# Editing a minibinder against a bacterial HIT family protein

Target, a bacterial HIT family protein: MTKEKGFLLNKKILNDTKLICDLPLCKFLLMNDSNYPWFILVPKRPNIIELFDLSKEERNQLDNEIYEVSKFINDSFKADKINIASLGNIVSQFHIHVIARFSNDKAWPEAVWGKFPSKNYNPSELKIILNKFRNFSEKFKINSI

Starting binder: SEEARERLFNRGLAAFKSGQLLAYVATLSPDQQQELQTLIQMAGWDAEDPDEKSLLARFMDGFMDAADEDARRQ

All structures and effects of edits described here were predicted by computation, not measured.

## Step 1

Gln33Ala + Asp61Leu changed binder Gln33, which grazed target Leu8, and Asp61, which formed a salt bridge with target Lys11. Predicted binding showed a loss relative to the parent sequence (the best design so far, replaced only when outperformed). The variant could not be placed reliably, perhaps because leucine cannot pair with lysine, although neither edit was isolated.

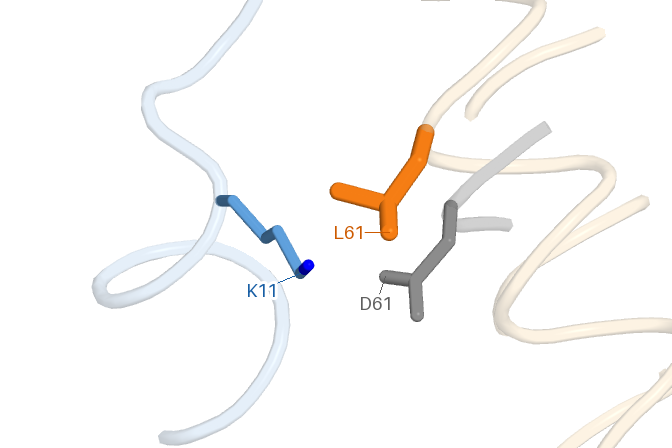
Asp61Leu beside target Lys11, with the old side chain gray, the new one orange and target residues blue. The close-ups each come from a single predicted structure, whose polar contacts are dashed; the text counts only contacts that most of the models share.

## Step 2

Met42Gln + Asp70Tyr altered binder Met42, which brushed target Lys18, and Asp70, which had no lasting contact. Set against the parent sequence, the variant was superior in predicted binding, and both edits were carried forward. Gln42 still only brushed Lys18 and Tyr70 found no steady partner, leaving the gain unexplained.

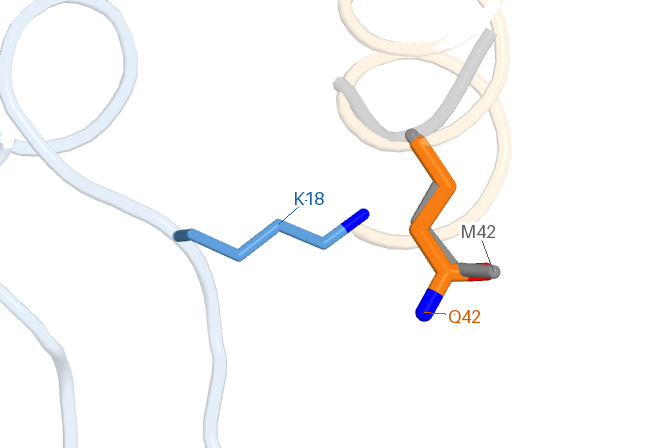
Met42Gln beside target Lys18.

## Step 3

Asp61Tyr + Ala67Gly replaced the binder's partner for target Lys11 and an alanine grazing target Leu8. The complex was predicted to form far less readily, and no dependable binding mode emerged. Losing the salt bridge, loosening helix 4 with glycine, or both could have been responsible.

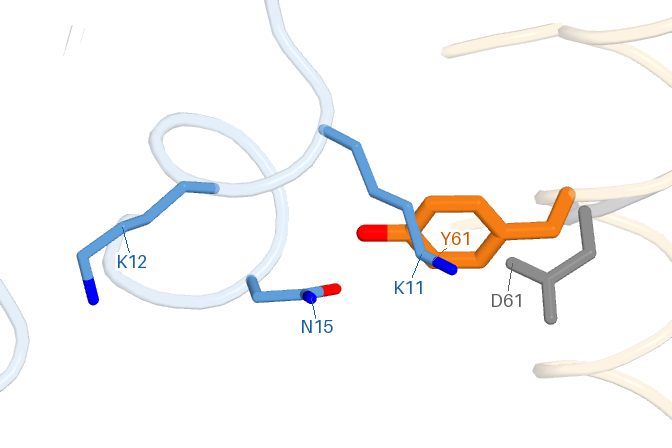
Asp61Tyr overlaid on the parent pose, near target Lys11, Lys12 and Asn15.

## Step 4

Trp45Phe + Phe63Met changed two binder aromatics. Trp45 hydrogen-bonded to the target's Thr17 backbone and lay against Thr17, Lys18, Asn32 and Leu126, while Phe63 rested on target Leu8. The edits rendered the binder far less potent in prediction, with its placement uncertain. Phenylalanine lacks tryptophan's breadth and ring NH, a plausible cause, though Phe63Met may have contributed.

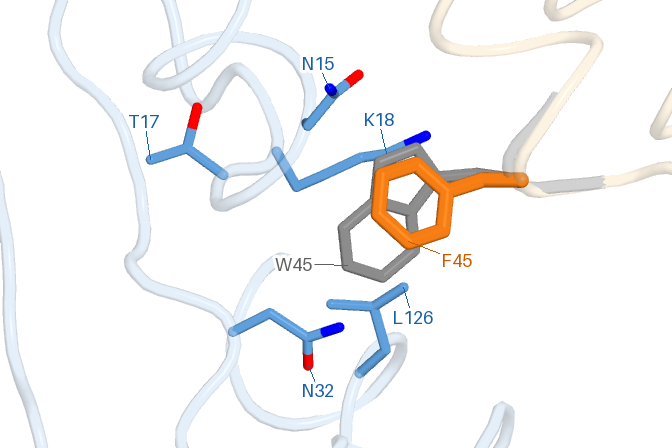
Trp45Phe overlaid on the parent pose, near target Thr17, Lys18, Asn32 and Leu126.

## Step 5

Thr38Trp + Gln42Asp edited binder Thr38, which packed against target Leu19, and Gln42, at the edge of target Lys18. Under these edits, modelled binding was much worse. No clear pose resulted; tryptophan may have been too bulky, but its effect could not be separated from the aspartate's.

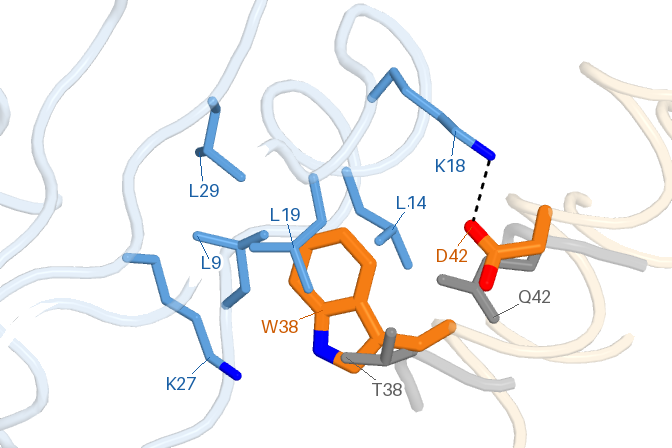
Thr38Trp + Gln42Asp near target Lys18, Leu19 and Lys27.

## Step 6

Pro30Ala removed a binder proline resting on target Lys5. Calculations indicated that the edit was roughly neutral toward complex formation, and proline was retained. Alanine only skimmed target Glu4 and Lys5, suggesting that the ring's packing contributed little.

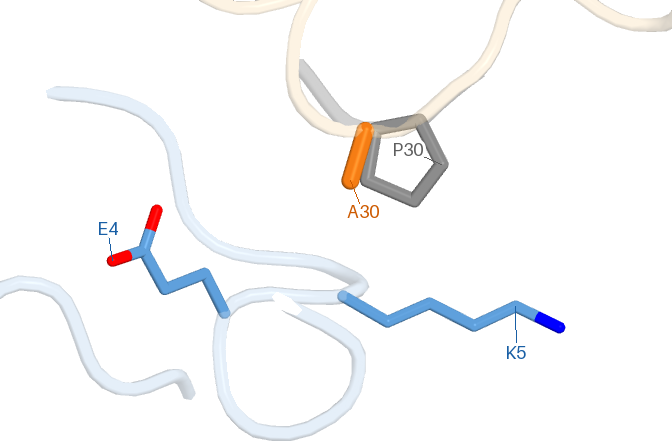
Pro30Ala beside target Glu4 and Lys5.

## Step 7

Gln34Tyr + Trp45Leu replaced binder Gln34, which hydrogen-bonded to target Glu4 and Lys27 and lay on Phe7, along with the tryptophan at target Thr17. The result was a large loss in predicted binding, with no trustworthy pose. Leucine cannot supply tryptophan's hydrogen bond, and tyrosine may have fitted glutamine's polar site poorly.

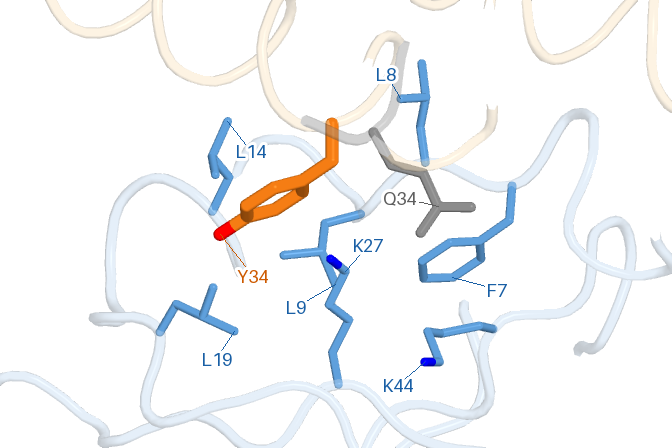
Gln34Tyr near target Phe7, Lys27 and Lys44.

## Step 8

Asp46Ser changed a binder residue in marginal contact with target Lys18. Compared with the parent sequence, its computed binding was inferior. Serine made no persistent contact, and neighbouring Trp45 lost its hydrogen bond to the target's Thr17 backbone. The aspartate's attraction to Lys18 may have helped seat the tryptophan.

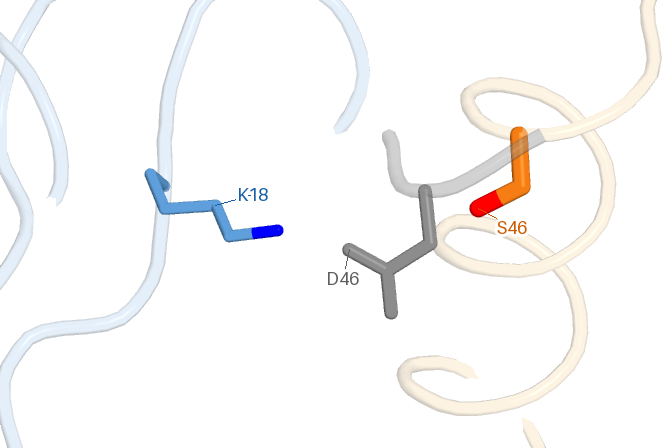
Asp46Ser beside target Lys18.

## Step 9

Gln41Arg replaced a binder glutamine that packed against target Leu14 and hydrogen-bonded to the backbones of Leu14 and Thr17. The modelled complex formed far less readily and had no reliable geometry. Arginine was probably too long, and its charge too costly to bury against this backbone.

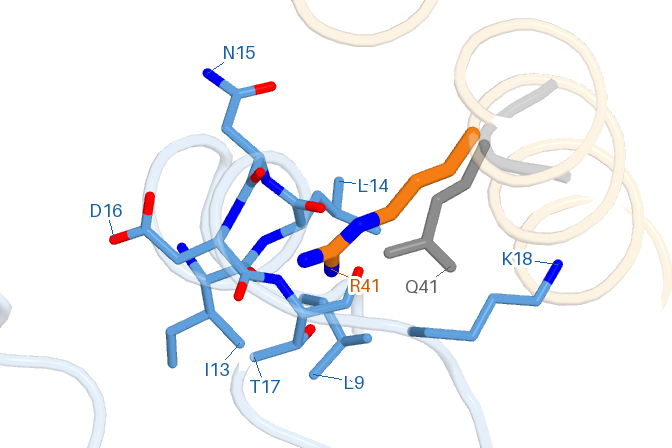
Gln41Arg overlaid on the parent pose, near target Leu14, Thr17 and Lys18.

## Step 10

Gln34Phe + Gln42Trp put aromatics where the binder met target Glu4, Phe7 and Lys27, and where it brushed Lys18. The pair was predicted to make the binder much less potent, and its position was unresolved. Phenylalanine cannot reproduce the hydrogen bonds of Gln34, although bulk at position 42 might also have hurt.

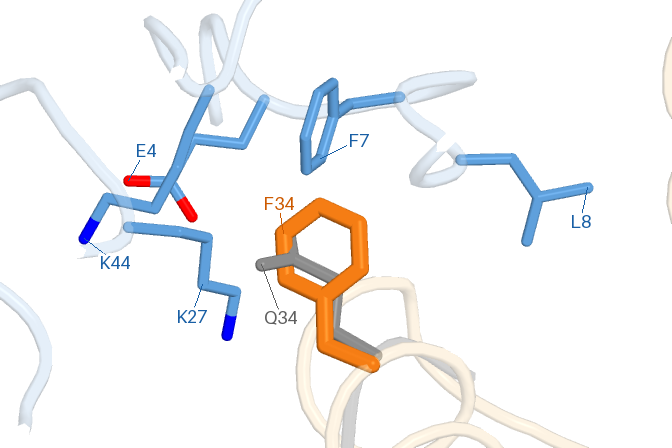
Gln34Phe near target Glu4, Phe7 and Lys27.

## Step 11

Gln34Ala + Met64Glu changed the binder glutamine bonded to target Glu4 and Lys27, and a methionine lightly touching target Leu8, Leu9 and Leu14. Under this pair, expected binding was far worse, without a settled pose. Removing hydrogen bonds and placing a charge beside leucines were both plausible causes.

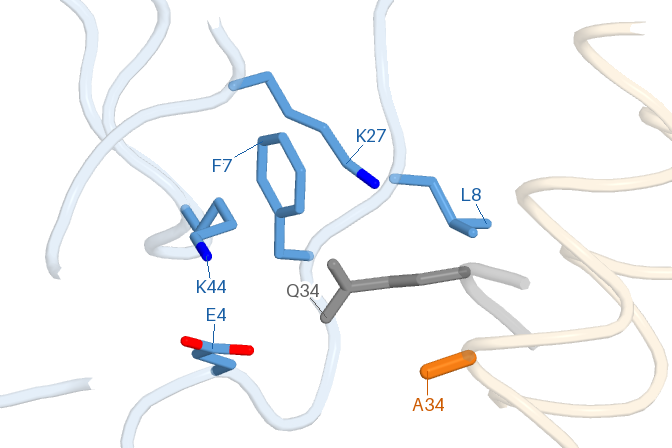
Gln34Ala near target Glu4, Phe7 and Lys27.

## Step 12

Asp31Glu + Phe63Arg altered binder Asp31, near the like-charged target Glu4, and Phe63, which lay on target Leu8. Calculations indicated that the pair strongly disfavored complex formation. No contacts could be assigned confidently. Exchanging a hydrophobic ring for a charge seemed the likelier cause, though it was not tested alone.

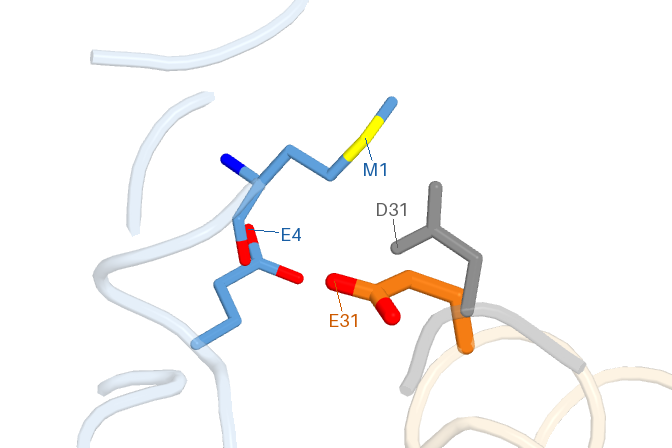
Asp31Glu overlaid on the parent pose, near target Met1 and Glu4.

## Step 13

Gln41Asp + Met64Phe replaced the binder's link to the backbone of target Leu14 and Thr17, and the methionine bordering the target's leucines. Predicted binding fell far below that of the parent sequence, and docking was uncertain. Aspartate is shorter than glutamine and lacks its hydrogen-bond donor, while phenylalanine may have crowded the leucines.

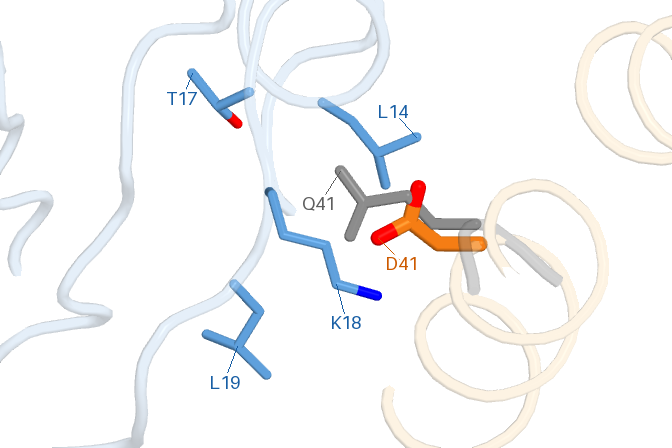
Gln41Asp near target Leu14, Thr17 and Leu19.

## Step 14

Thr38Asp put a charge on the binder position lying against target Leu19. Set against the parent sequence, the variant was far superior in predicted binding, and the edit was carried forward. Asp38 kept the Leu19 contact and formed a salt bridge with target Lys27, while binder Gln41 gained a hydrogen bond to the Leu19 backbone. These gains apparently outweighed repulsion from nearby target Asp22.

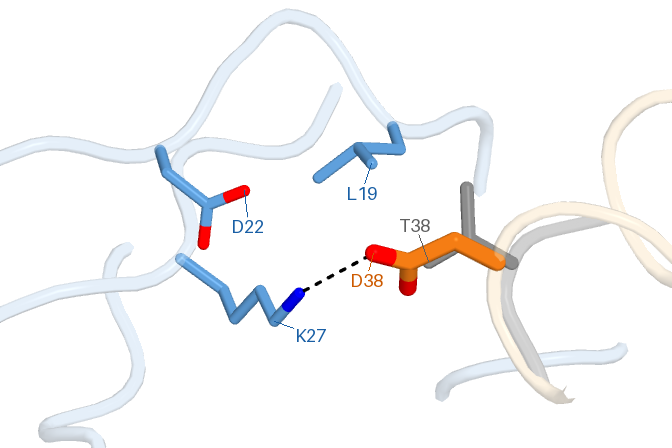
Thr38Asp among target Leu19, Asp22 and Lys27.

## Step 15

Gln33Arg + Gln34Glu changed binder Gln33, which grazed target Leu8, and Gln34, which now contacted target Glu4 and Phe7. The complex was predicted to form more readily, and both edits were kept. Arg33 hydrogen-bonded to the target's Lys5 backbone. Glu34 lay against target Phe7 and Lys27 and formed a salt bridge with the lysine, despite nearby Asp22. Either edit might have compensated for the packing that binder Pro30 and Asp31 lost with target Lys5 and Met1.

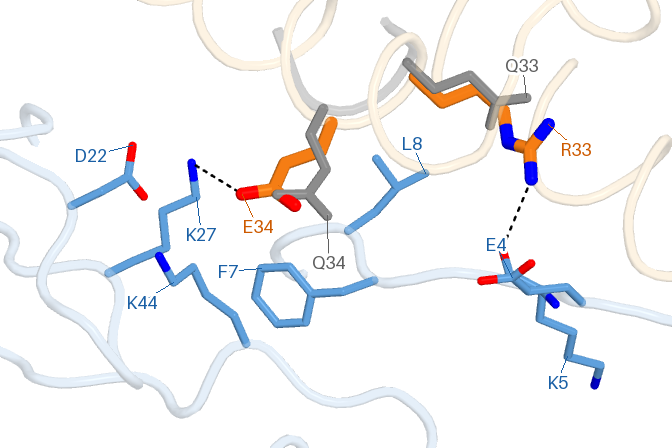
Gln33Arg + Gln34Glu near target Lys5, Phe7, Asp22 and Lys27.

## Step 16

Asp38Asn neutralized the binder aspartate that touched target Leu19 and paired with Lys27. In prediction, this rendered the binder far less potent. Asparagine still touched Leu19 but offered Lys27 only a hydrogen bond, and binder Gln41 lost its bond to the Leu19 backbone. Because the two side chains have similar shapes, charge was probably what mattered.

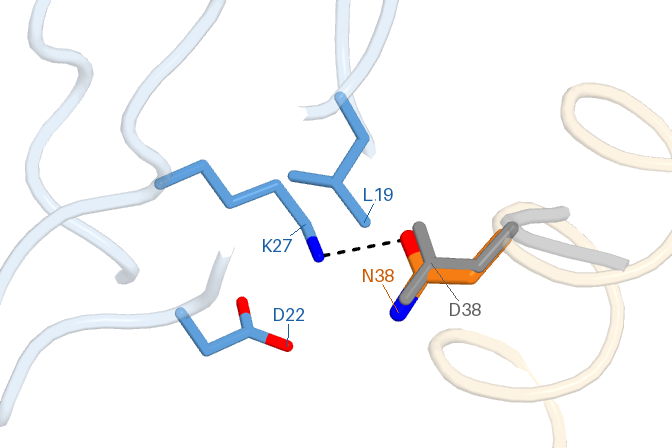
Asp38Asn among target Leu19, Asp22 and Lys27.

## Step 17

Glu34His replaced the binder's other acid paired with target Lys27. Under this edit, computed binding was worse. Histidine packed against target Phe7 and Lys44 and hydrogen-bonded to Lys27, while binder Asp38 and Gln41 lost their respective packing and hydrogen bond with target Leu19. The salt bridge may have helped hold helix 3 in position.

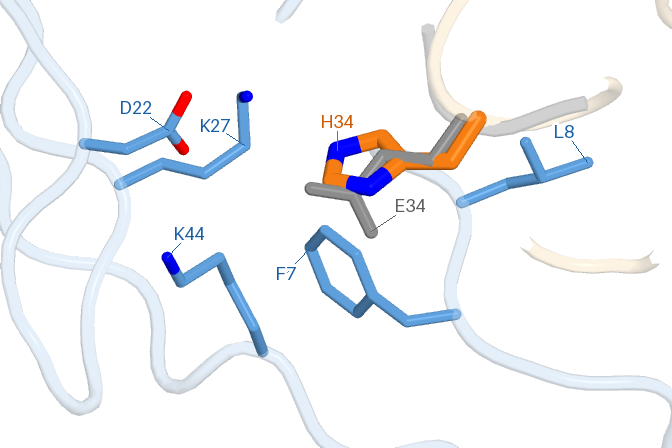
Glu34His near target Phe7, Lys27 and Lys44.

## Step 18

Gln41His changed the binder glutamine bonded to the backbones of target Leu14, Thr17 and Leu19. Calculations indicated little effect on complex formation, so glutamine stayed. Histidine kept the bonds to Leu14 and Thr17 and packed against Leu14 and Lys18. A neutral, medium-sized hydrogen-bond donor apparently sufficed, with the added packing perhaps offsetting the lost Leu19 bond.

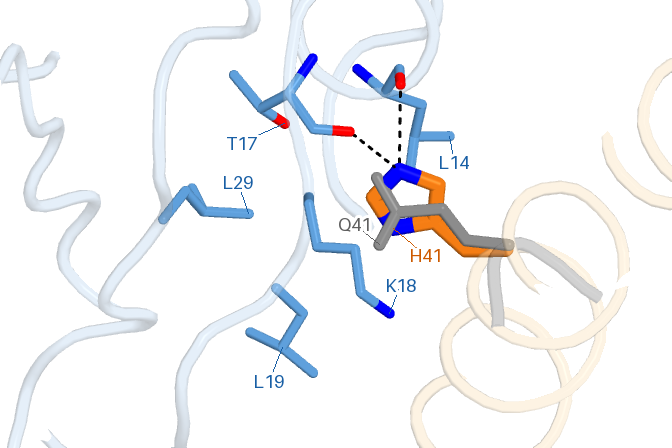
Gln41His near target Leu14, Thr17, Lys18 and Leu19.

## Step 19

Trp45Asp exchanged the binder ring spanning target Thr17, Lys18, Asn32 and Leu126 for a small acid. The result was a large loss in predicted binding. Asp45 formed a salt bridge with Lys18, and binder Asp61 gained packing against target Lys11, but the ring's packing and hydrogen bond disappeared. Binder Glu34 and Asp38 also lost packing with target Lys27 and Leu19, and Gln41 lost its bond to target Leu14, suggesting that tryptophan anchored the whole helix.

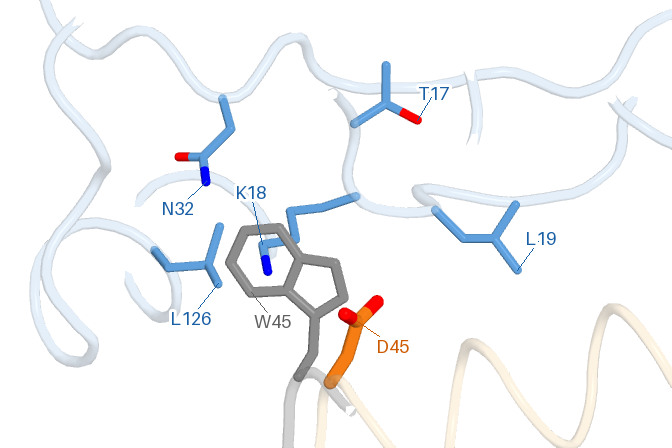
Trp45Asp near target Thr17, Lys18, Asn32 and Leu126.

## What this target wants from a binder

The best design carried Gln33Arg + Gln34Glu + Thr38Asp + Met42Gln + Asp70Tyr. It had a confidently modelled interface and was predicted to bind far better than the starting binder.

Final binder: SEEARERLFNRGLAAFKSGQLLAYVATLSPDQREELQDLIQQAGWDAEDPDEKSLLARFMDGFMDAADEYARRQ

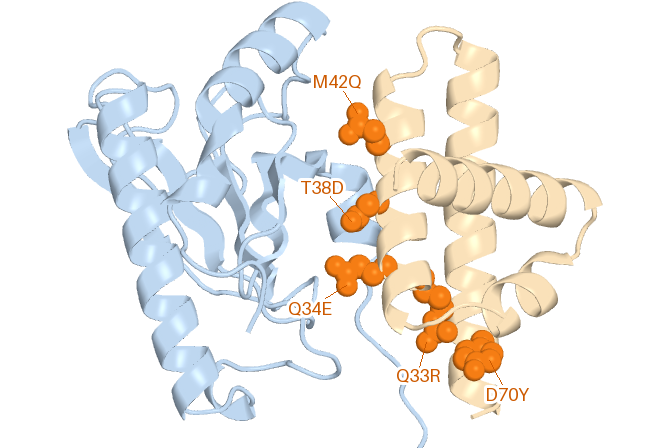
The final complex, with the target pale blue, the binder pale orange and side chains that differ from the start as orange spheres.

The predictions favored an interface carried by binder helix 3, with acids at positions 34 and especially 38 facing target Lys27. Position 41 suited glutamine or histidine, which could bond to exposed target backbone. Position 45 favored tryptophan's broad ring and NH, apparently supported by Asp46. Binder Gln37, never edited, engaged target Leu8, Leu9 and Leu14, while Arg33 and Gln42 hydrogen-bonded to target Lys5 and Lys18.

On binder helix 4, Met60, Phe63 and Met64 covered target Leu8 and Leu14, and Asp61 paired with target Lys11. The predictions favored keeping this chemistry, although the evidence came only from paired edits. They argued most directly against neutralizing either Lys27 partner, placing arginine at 41, or trading the tryptophan for a salt bridge.